# Side-chain swaps in a minibinder for a Phenylobacterium response regulator

The target was a response regulator from Phenylobacterium.

Target sequence: MGRVLVVEDDHAICAFITDVLEEAGLETVCVQTDRAAYAVLATSPTFRALVLDINLGSGTTGYDVGRFARQAIPDLPVIYMSGETSESSFEAFGVSDSEFLAKPFTRDELLSALRKHEARTLTQTEGP

Starting binder: MSKEEIIAMAKEIRRQKIEIMDSLFGGGDEEAMEAFFSDSEEGKDILAQYNAQQRLNEIFDLDDFTEEELASFLDGMQTFYERLLDFIEEKLQ

Predicted structure:
């Protein structure tokens, strides 16, 4: 069983996400920068999902991290978070079969996004 | 271990990985390399991670990382290297 990787520079948001996911039985790893996320993704193939802030504050965007993640771990479920409600940029730049989660979000909204991605992944394996 | 020592160890592991891949696939035969790894899900995962590590070295200077980030990265690289060697050994039996 893989862990959930969380990329978020706000420690309070990391703590919230960690508490929600651990109550649901999911172990988390939280990193605060794009470079840390790249390093972890390149060396740890066992992540179950990636929860990723689009705005990481240091030059590259969460969209760049999401594309790298799918190259390093094919079919990795990706959920993008944004406080700016950038749904059009998500449609333009988000990786295929990913989810968007507007901040602030509830416990149920986070868990629903994770479950929705798992269901979508199963339907892809049944394609022609 | 100092930051400089961690970086030096990470570069040495990278060198060892490249040397082994060159030894097996001589001069960058990408089709042979992909065929060797792509027979199984584990092999596909290993190849994807190997390629991602090469891209990471093109994107970032390790000096930009904190010591804590580098220590975690080094640990991950050592674990990956062992997994790569085990895969190769088992497949070549």
């Amino acid at each position: 069983m893989g862990r959930v990787l969380v990329v978020e520079d706000d420690h309070a948001i990391c703590a919230f996400i960690t508490d929600v996911l651990e109550e649901a039985g999911l172990e988390t790893v939280c990193v605060q920068t794009d470079r840390a996320a790249y390093a972890v993704l390149a060396t740890s193939p066992t992540f179950r999902a990636l929860v990723l802030d689009i705005n990481l504050g240091s030059g590259t965007t969460g969209y760049d991290v999401g594309r790298f993640a799918r190259q390093a771990i094919p079919d990795l479920p990706v959920i993008y978070m944004s406080g700016e409600t950038s749904e059009s940029s998500f449609e333009a730049f988000g990786v295929s079969d990913s989810e968007f989660l507007a901040k602030p979000f509830t416990r149920d909204e986070l868990l629903s996004a994770l479950r929705k991605h798992e269901a979508r992944t199963l339907t892809q394996t049944e394609g022609p | 271990m100092s930051k400089e020592e961690i970086i030096a160890m990470a570069k040495e592991i990278r060198r060892q990985k490249i040397e082994i891949m060159d030894s097996l696939f001589g001069g960058g035969d990408e089709e042979a390399m992909e065929a060797f790894f792509s027979d199984s899900e584990e092999g596909k995962d290993i190849l994807a991670q190997y390629n991602a590590q090469q891209r990471l070295n093109e994107i970032f200077d390790l000096d930009d990382f904190t010591e804590e980030e580098l220590a975690s990265f080094l640990d991950g690289m050592q674990t990956f290297y062992e997994r790569l060697l085990d895969f190769i050994e088992e497949k070549l039996q």

All structures and outcomes here were predicted, not measured, and may not reflect real binding.

## Mutant 1: Q49→L

Q49→L was predicted to make a much looser binder than the starting design, the first reference. In the binder's third helix, Q49 had hydrogen-bonded to the backbone of target L41 and rested against P45. Leucine cannot make that bond, which may have mattered, but the mutant had no reliable docked structure to inspect.

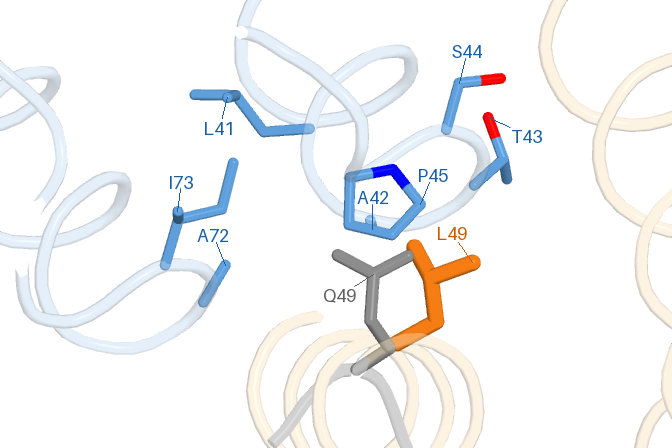
Q49→L near target L41 and P45, with the old side chain gray, the new one orange and target residues blue. Throughout, dashed lines are the polar contacts of just the one model drawn; the description keeps to bonds found in a majority of the models.

## Mutant 2: M77→L

Predicted binding by the M77→L mutant surpassed that of the reference. On the fourth helix, methionine had only grazed target T43, whereas leucine packed against it, perhaps because its branched shape fitted the threonine's methyl group better. Binder F60 also picked up target D34. This mutant became the reference.

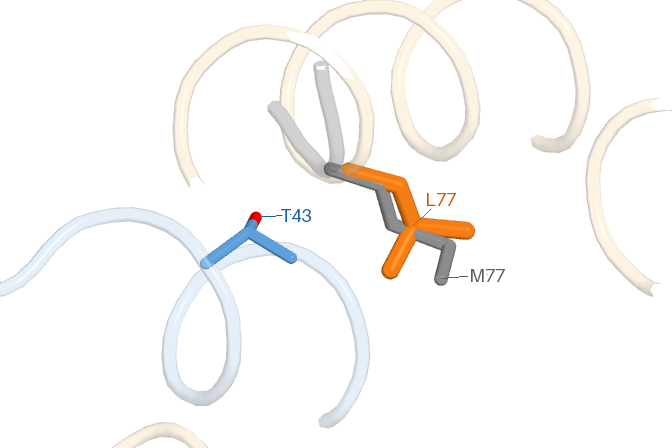
M77→L beside target T43.

## Mutant 3: R55→M, F65→W

On this prediction, R55→M with F65→W weakened binding. In the third helix, methionine extended position 55's contact from target F68 to Q71 and A72. In the following loop, tryptophan kept the contact with target R35 and added A39. However, binder Q49 shifted toward target S44 and lost its bond to L41. Neither swap could be blamed alone, and the reference stood.

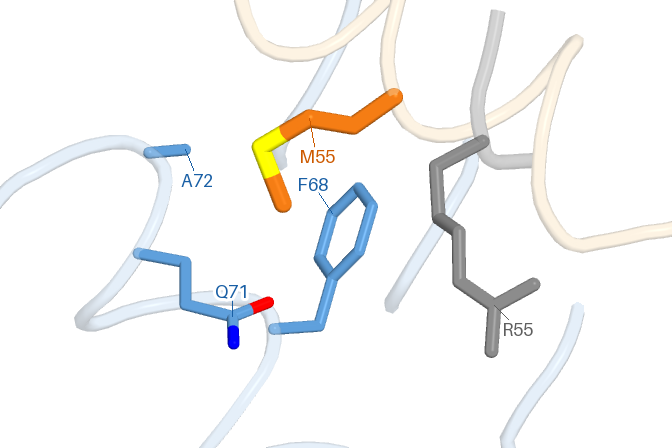
R55→M near target F68, Q71 and A72.

## Mutant 4: F65→W, S72→I

F65→W with S72→I likely made a tighter binder than the reference, according to the model. W65 again spanned target R35 and A39. On the fourth helix, S72 had made no steady contact, while isoleucine brushed target A36, A39 and V40. Together they may have covered this nonpolar helix face better. Binder Q49 shifted as in mutant 3, so that movement alone seemed not to decide the outcome. Both swaps were carried forward.

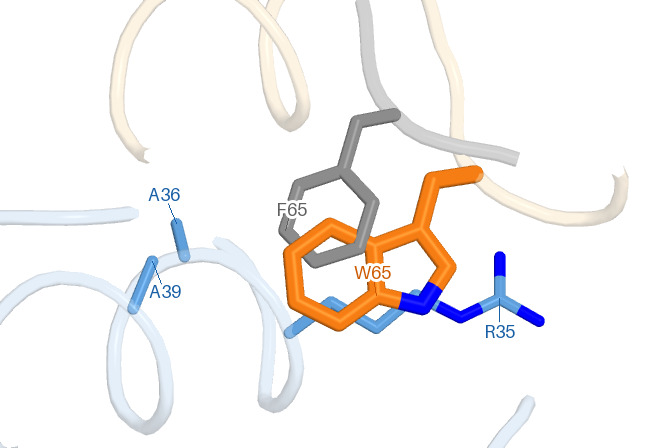
F65→W near target R35, A36 and A39.

## Mutant 5: R55→M

Computed binding by the R55→M mutant resembled that of the reference. Arginine's hydrogen bond to target Q71 disappeared, but methionine still touched Q71 and added F68. The extra nonpolar contact may have offset the lost bond. R55 was retained.

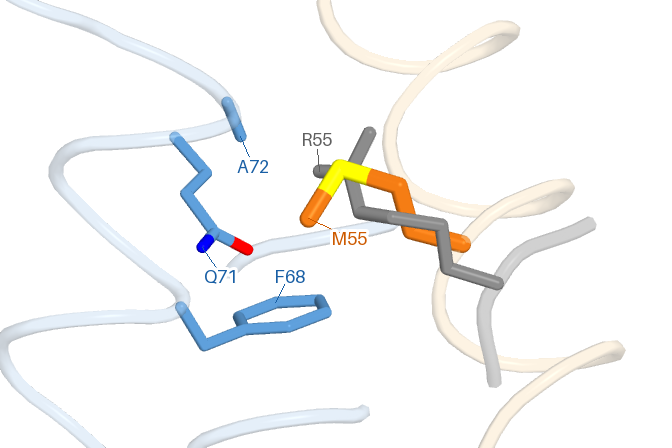
R55→M beside target F68, Q71 and A72.

## Mutant 6: A35→E, Q49→I, R55→M

In the prediction, A35→E, Q49→I and R55→M made binding far weaker. Binder position 35, in the second helix, had no steady contact either way, and M55 sat as in mutant 5. Q49 had lain along target A42, T43 and S44, hydrogen-bonding to the S44 backbone, while isoleucine reached only T43. That made position 49 the main suspect. The set was dropped.

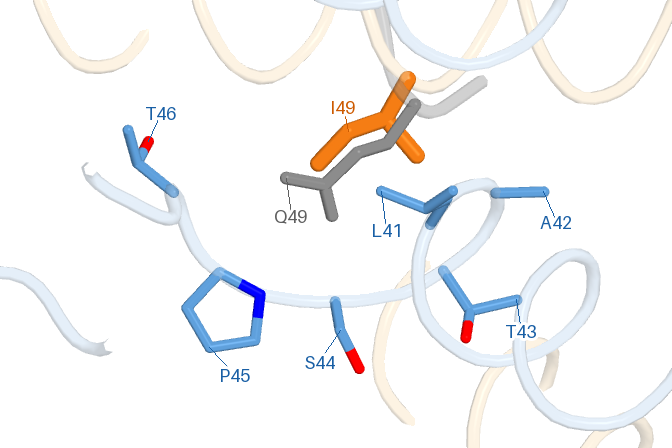
Q49→I beside target residues L41 to T46.

## Mutant 7: R55→V, I72→Y, L77→H

R55→V, I72→Y and L77→H were expected to give a looser binder than the reference. The short valine lost target Q71. Tyrosine pressed against target V31, A36 and V40, and histidine kept the T43 contact, but binder F73 came off T43. The bulkier rings may have disturbed the seating of the fourth helix, although no swap was isolated. None was kept.

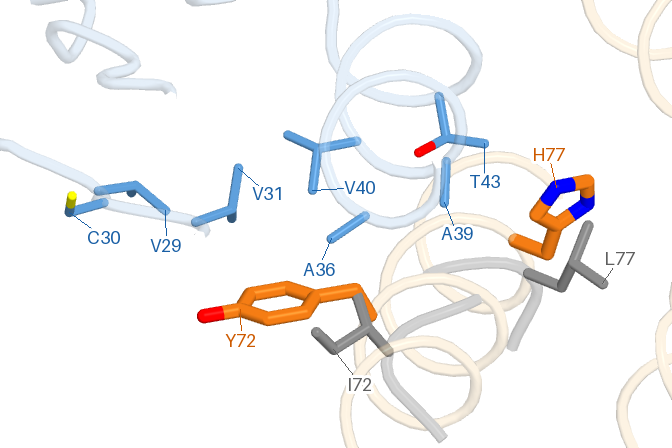
I72→Y and L77→H near target V31, A36, V40 and T43.

## Mutant 8: Q49→I

Modelled binding by the Q49→I mutant trailed the reference by a wide margin. Isoleucine touched target T43 and P45 but could not replace glutamine's bond to the S44 backbone. Binder D45 also lost its bond to target T46, and binder Q53 left T43. This loop of the target appeared to need a polar partner, and the swap could account for mutant 6. The reference stayed.

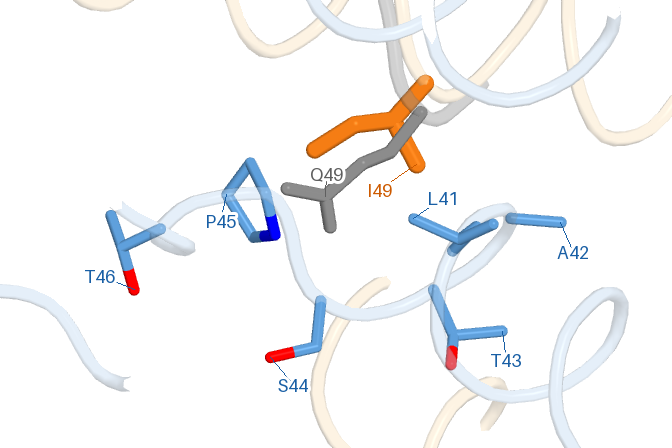
Q49→I near target T43, S44, P45 and T46.

## Mutant 9: A48→R, Q49→I, I59→Q

On this prediction, A48→R, Q49→I and I59→Q, all in the third helix, strengthened binding. A48 had scarcely reached target A72. Arginine lay against target T46, A72 and I73 and hydrogen-bonded to the S44 backbone, taking over glutamine's former partner. I49 packed against target T43 and S44, while Q59 lightly touched F68 and Q71, where I59 had made no steady contact.

Since Q49→I alone had cost so much, its companions evidently compensated. The replacement bond from R48 was the likeliest reason, though Q59 could have contributed. All three entered the reference.

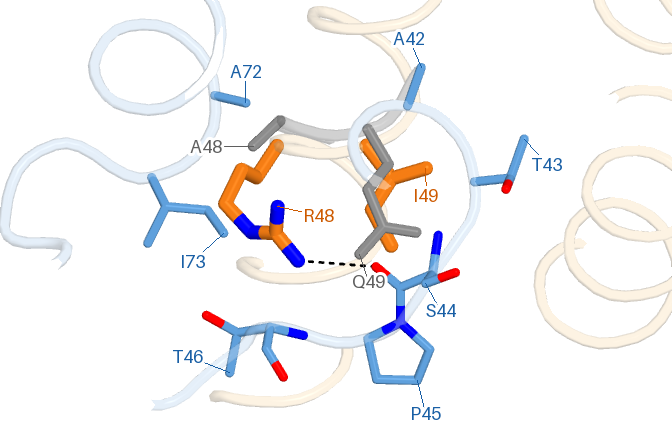
Q49→I and A48→R near target S44, T46, A72 and I73.

## Mutant 10: R55→F, D64→E, F80→L

R55→F, D64→E and F80→L likely produced a much looser binder, as modelled. Phenylalanine traded R55's bond to the backbone of target Q71 for contact with F68. In the binder's loop, E64 preserved the backbone bond to target R35, while on the fourth helix L80 lost F80's faint contact with T43. Binder R48 also let go of target S44, T46 and A72, possibly the larger cost. The reference was unchanged.

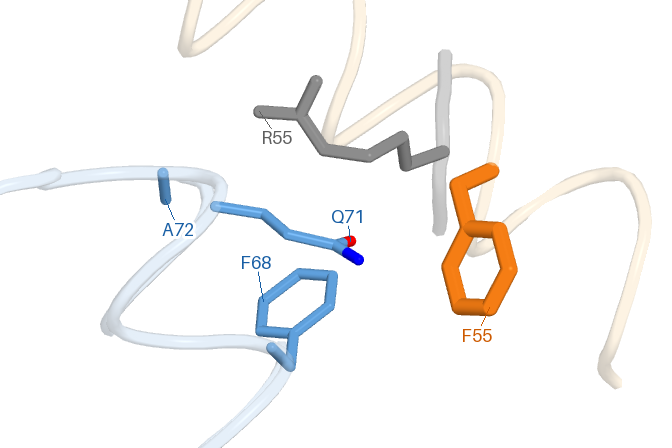
R55→F near target F68, Q71 and A72.

## Mutant 11: I49→F, I72→V

Predicted binding by the I49→F, I72→V mutant fell far behind the reference. Valine skimmed the same target residues as isoleucine. Phenylalanine spread over target A42, S44, P45, A72 and I73, while binder R48 moved toward P74 and lost its S44 bond. The ring seemed to have crowded arginine out, so broader contact at one position did not help overall. Both swaps were discarded.

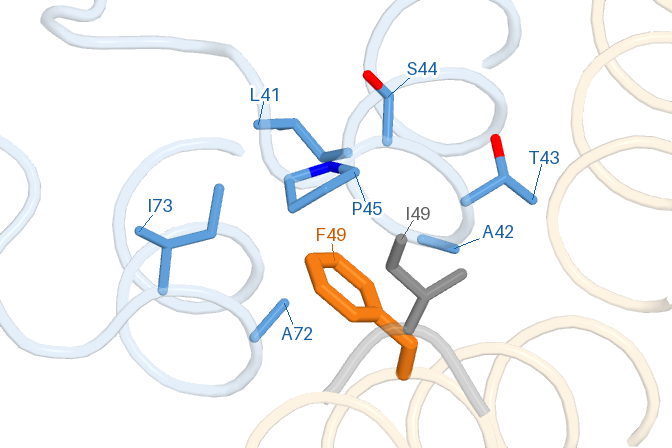
I49→F near target A42, S44, P45, A72 and I73.

## Mutant 12: W65→L, E69→Q, R83→W

By this calculation, W65→L, E69→Q and R83→W made binding much weaker. W65 had covered target R35 and A39. On the fourth helix, E69 had bonded to target T33 and lain against R35, and R83 had just reached P45. The mutant could not be placed with confidence, so its contacts offered no explanation. Losing both a large ring and a negative charge near R35 was one possibility. The reference held.

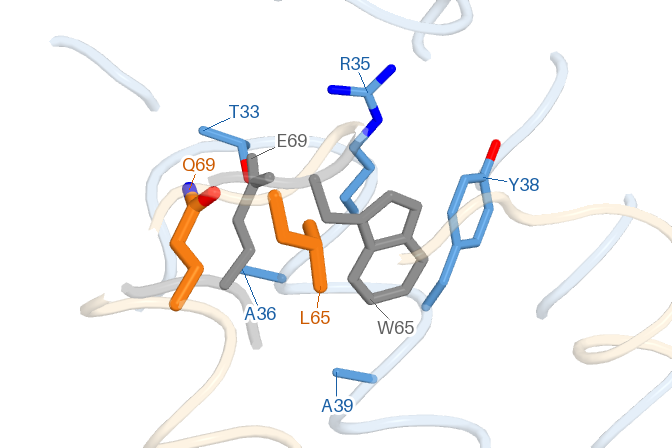
E69→Q and W65→L near target T33, R35 and A39, with the mutant laid onto the earlier design's pose.

## Mutant 13: E69→A

E69→A was predicted to loosen binding relative to the reference. Alanine still touched target R35 and removed a like-charge approach to D34, but it gave up the hydrogen bond to T33. That bond, perhaps with attraction to R35, apparently outweighed the repulsion. E69 stayed.

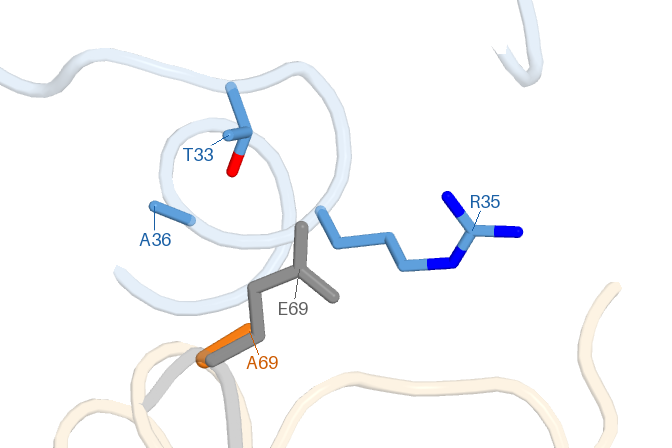
E69→A near target T33, R35 and A36.

## Mutant 14: R55→F, F60→N

Computed binding by the R55→F, F60→N mutant was comparable to the reference. F55 touched target Q71 without a hydrogen bond. In the binder's loop, F60 had packed against target Y38 and F68, whereas asparagine only brushed R35 and Y38. Binder A52 gained target A72. Both positions seemed tolerant, unless the effects cancelled, and R55→F alone looked unlikely to explain mutant 10. Neither swap was adopted.

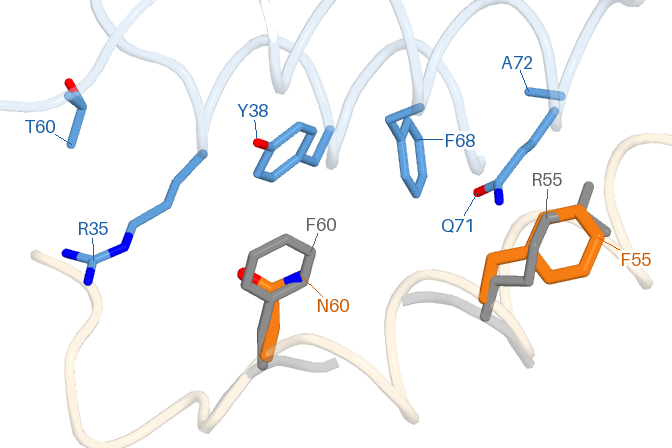
R55→F and F60→N near target R35, Y38, F68 and Q71.

## Mutant 15: R48→H

On this prediction, R48→H weakened binding. Histidine lost the bond to the backbone of target S44 and the contact with I73, and only grazed T46 and A72. This single swap supported the idea that arginine's reach and hydrogen-bonding tip mattered here. R48 was kept.

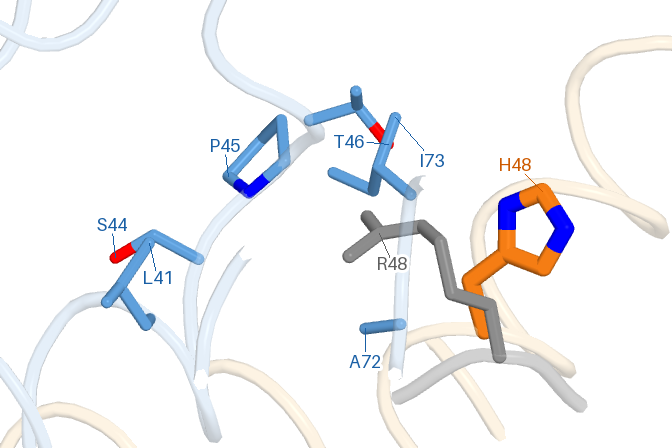
R48→H near target S44, T46, A72 and I73.

## Mutant 16: R55→V, L77→Y

R55→V with L77→Y was expected to make a far looser binder than the reference. Valine touched target F68 in place of Q71, and tyrosine remained against T43. Binder R48, though unchanged, lost its S44 bond and T46 contact. As in mutant 7, valine at 55 came paired with a ring at 77, so their effects could not be separated. The pair was dropped.

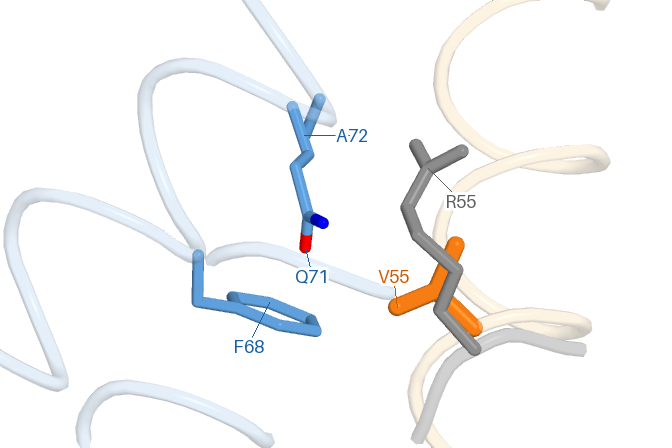
R55→V near target F68, Q71 and A72.

## Mutant 17: R48→K, Q53→E, F60→Y

Modelled binding by the R48→K, Q53→E, F60→Y mutant trailed that of the reference. Lysine kept the positive charge but lost the S44 bond and only skimmed target A72. In the third helix, Q53 had bonded to the backbone of target A42, and glutamate, which lacks an amide donor, did not. Y60 bonded to target Y38 but left F68. The two lost backbone bonds plausibly outweighed the new one, and the reference stood.

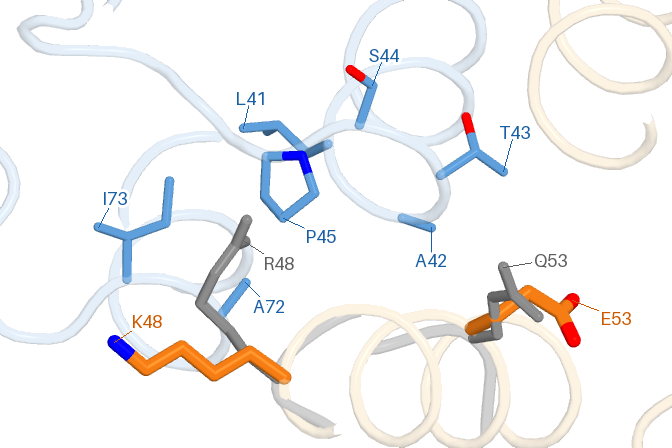
R48→K and Q53→E near target A42, S44 and A72.

## What the predictions favored

The best design was mutant 9, carrying A48→R, Q49→I, I59→Q, F65→W, S72→I and M77→L. It had a confidently modelled interface and was predicted to bind far better than the starting design.

Final binder: MSKEEIIAMAKEIRRQKIEIMDSLFGGGDEEAMEAFFSDSEEGKDILRIYNAQQRLNEQFDLDDWTEEELAIFLDGLQTFYERLLDFIEEKLQ

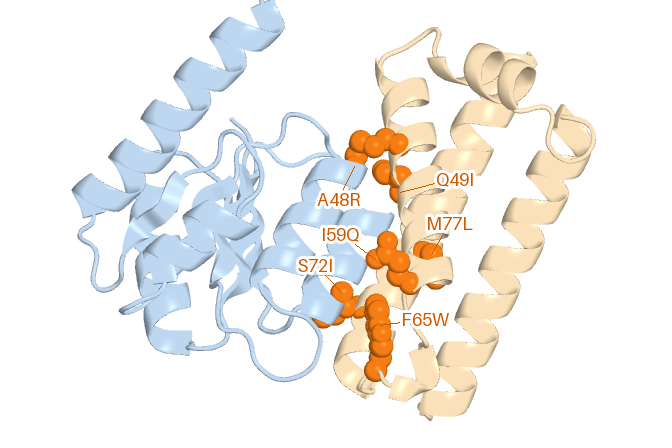
The final complex, with the target pale blue, the binder pale orange and side chains that differ from the start as orange spheres.

The predictions favored hydrogen-bond donors facing the target's backbone around A42 and S44. Binder Q53 served A42, and S44 was served first by Q49 and then by R48. At the other end of the site, they favored glutamate at binder 69 for target T33, alongside the backbone bond from binder D64 to R35.

Between these polar anchors, the preferred design covered the target's helix with nonpolar side chains. Binder L56 sat against target Y38, A42 and F68, W65 against R35 and A39, F73 against A39 and T43, and L77 against T43, with I72 lightly touching nearby. Binder positions 55 and 60 appeared more permissive.

The predictions argued against making binder 49 nonpolar without another donor for the target's loop, and against shortening R48 or E69. Mutants with rings at binder 49, 72 or 77, or valine at 55, also fared worse, though always in combination with other swaps. Above all, added contact was not favored when it came with the loss of the bond to target S44.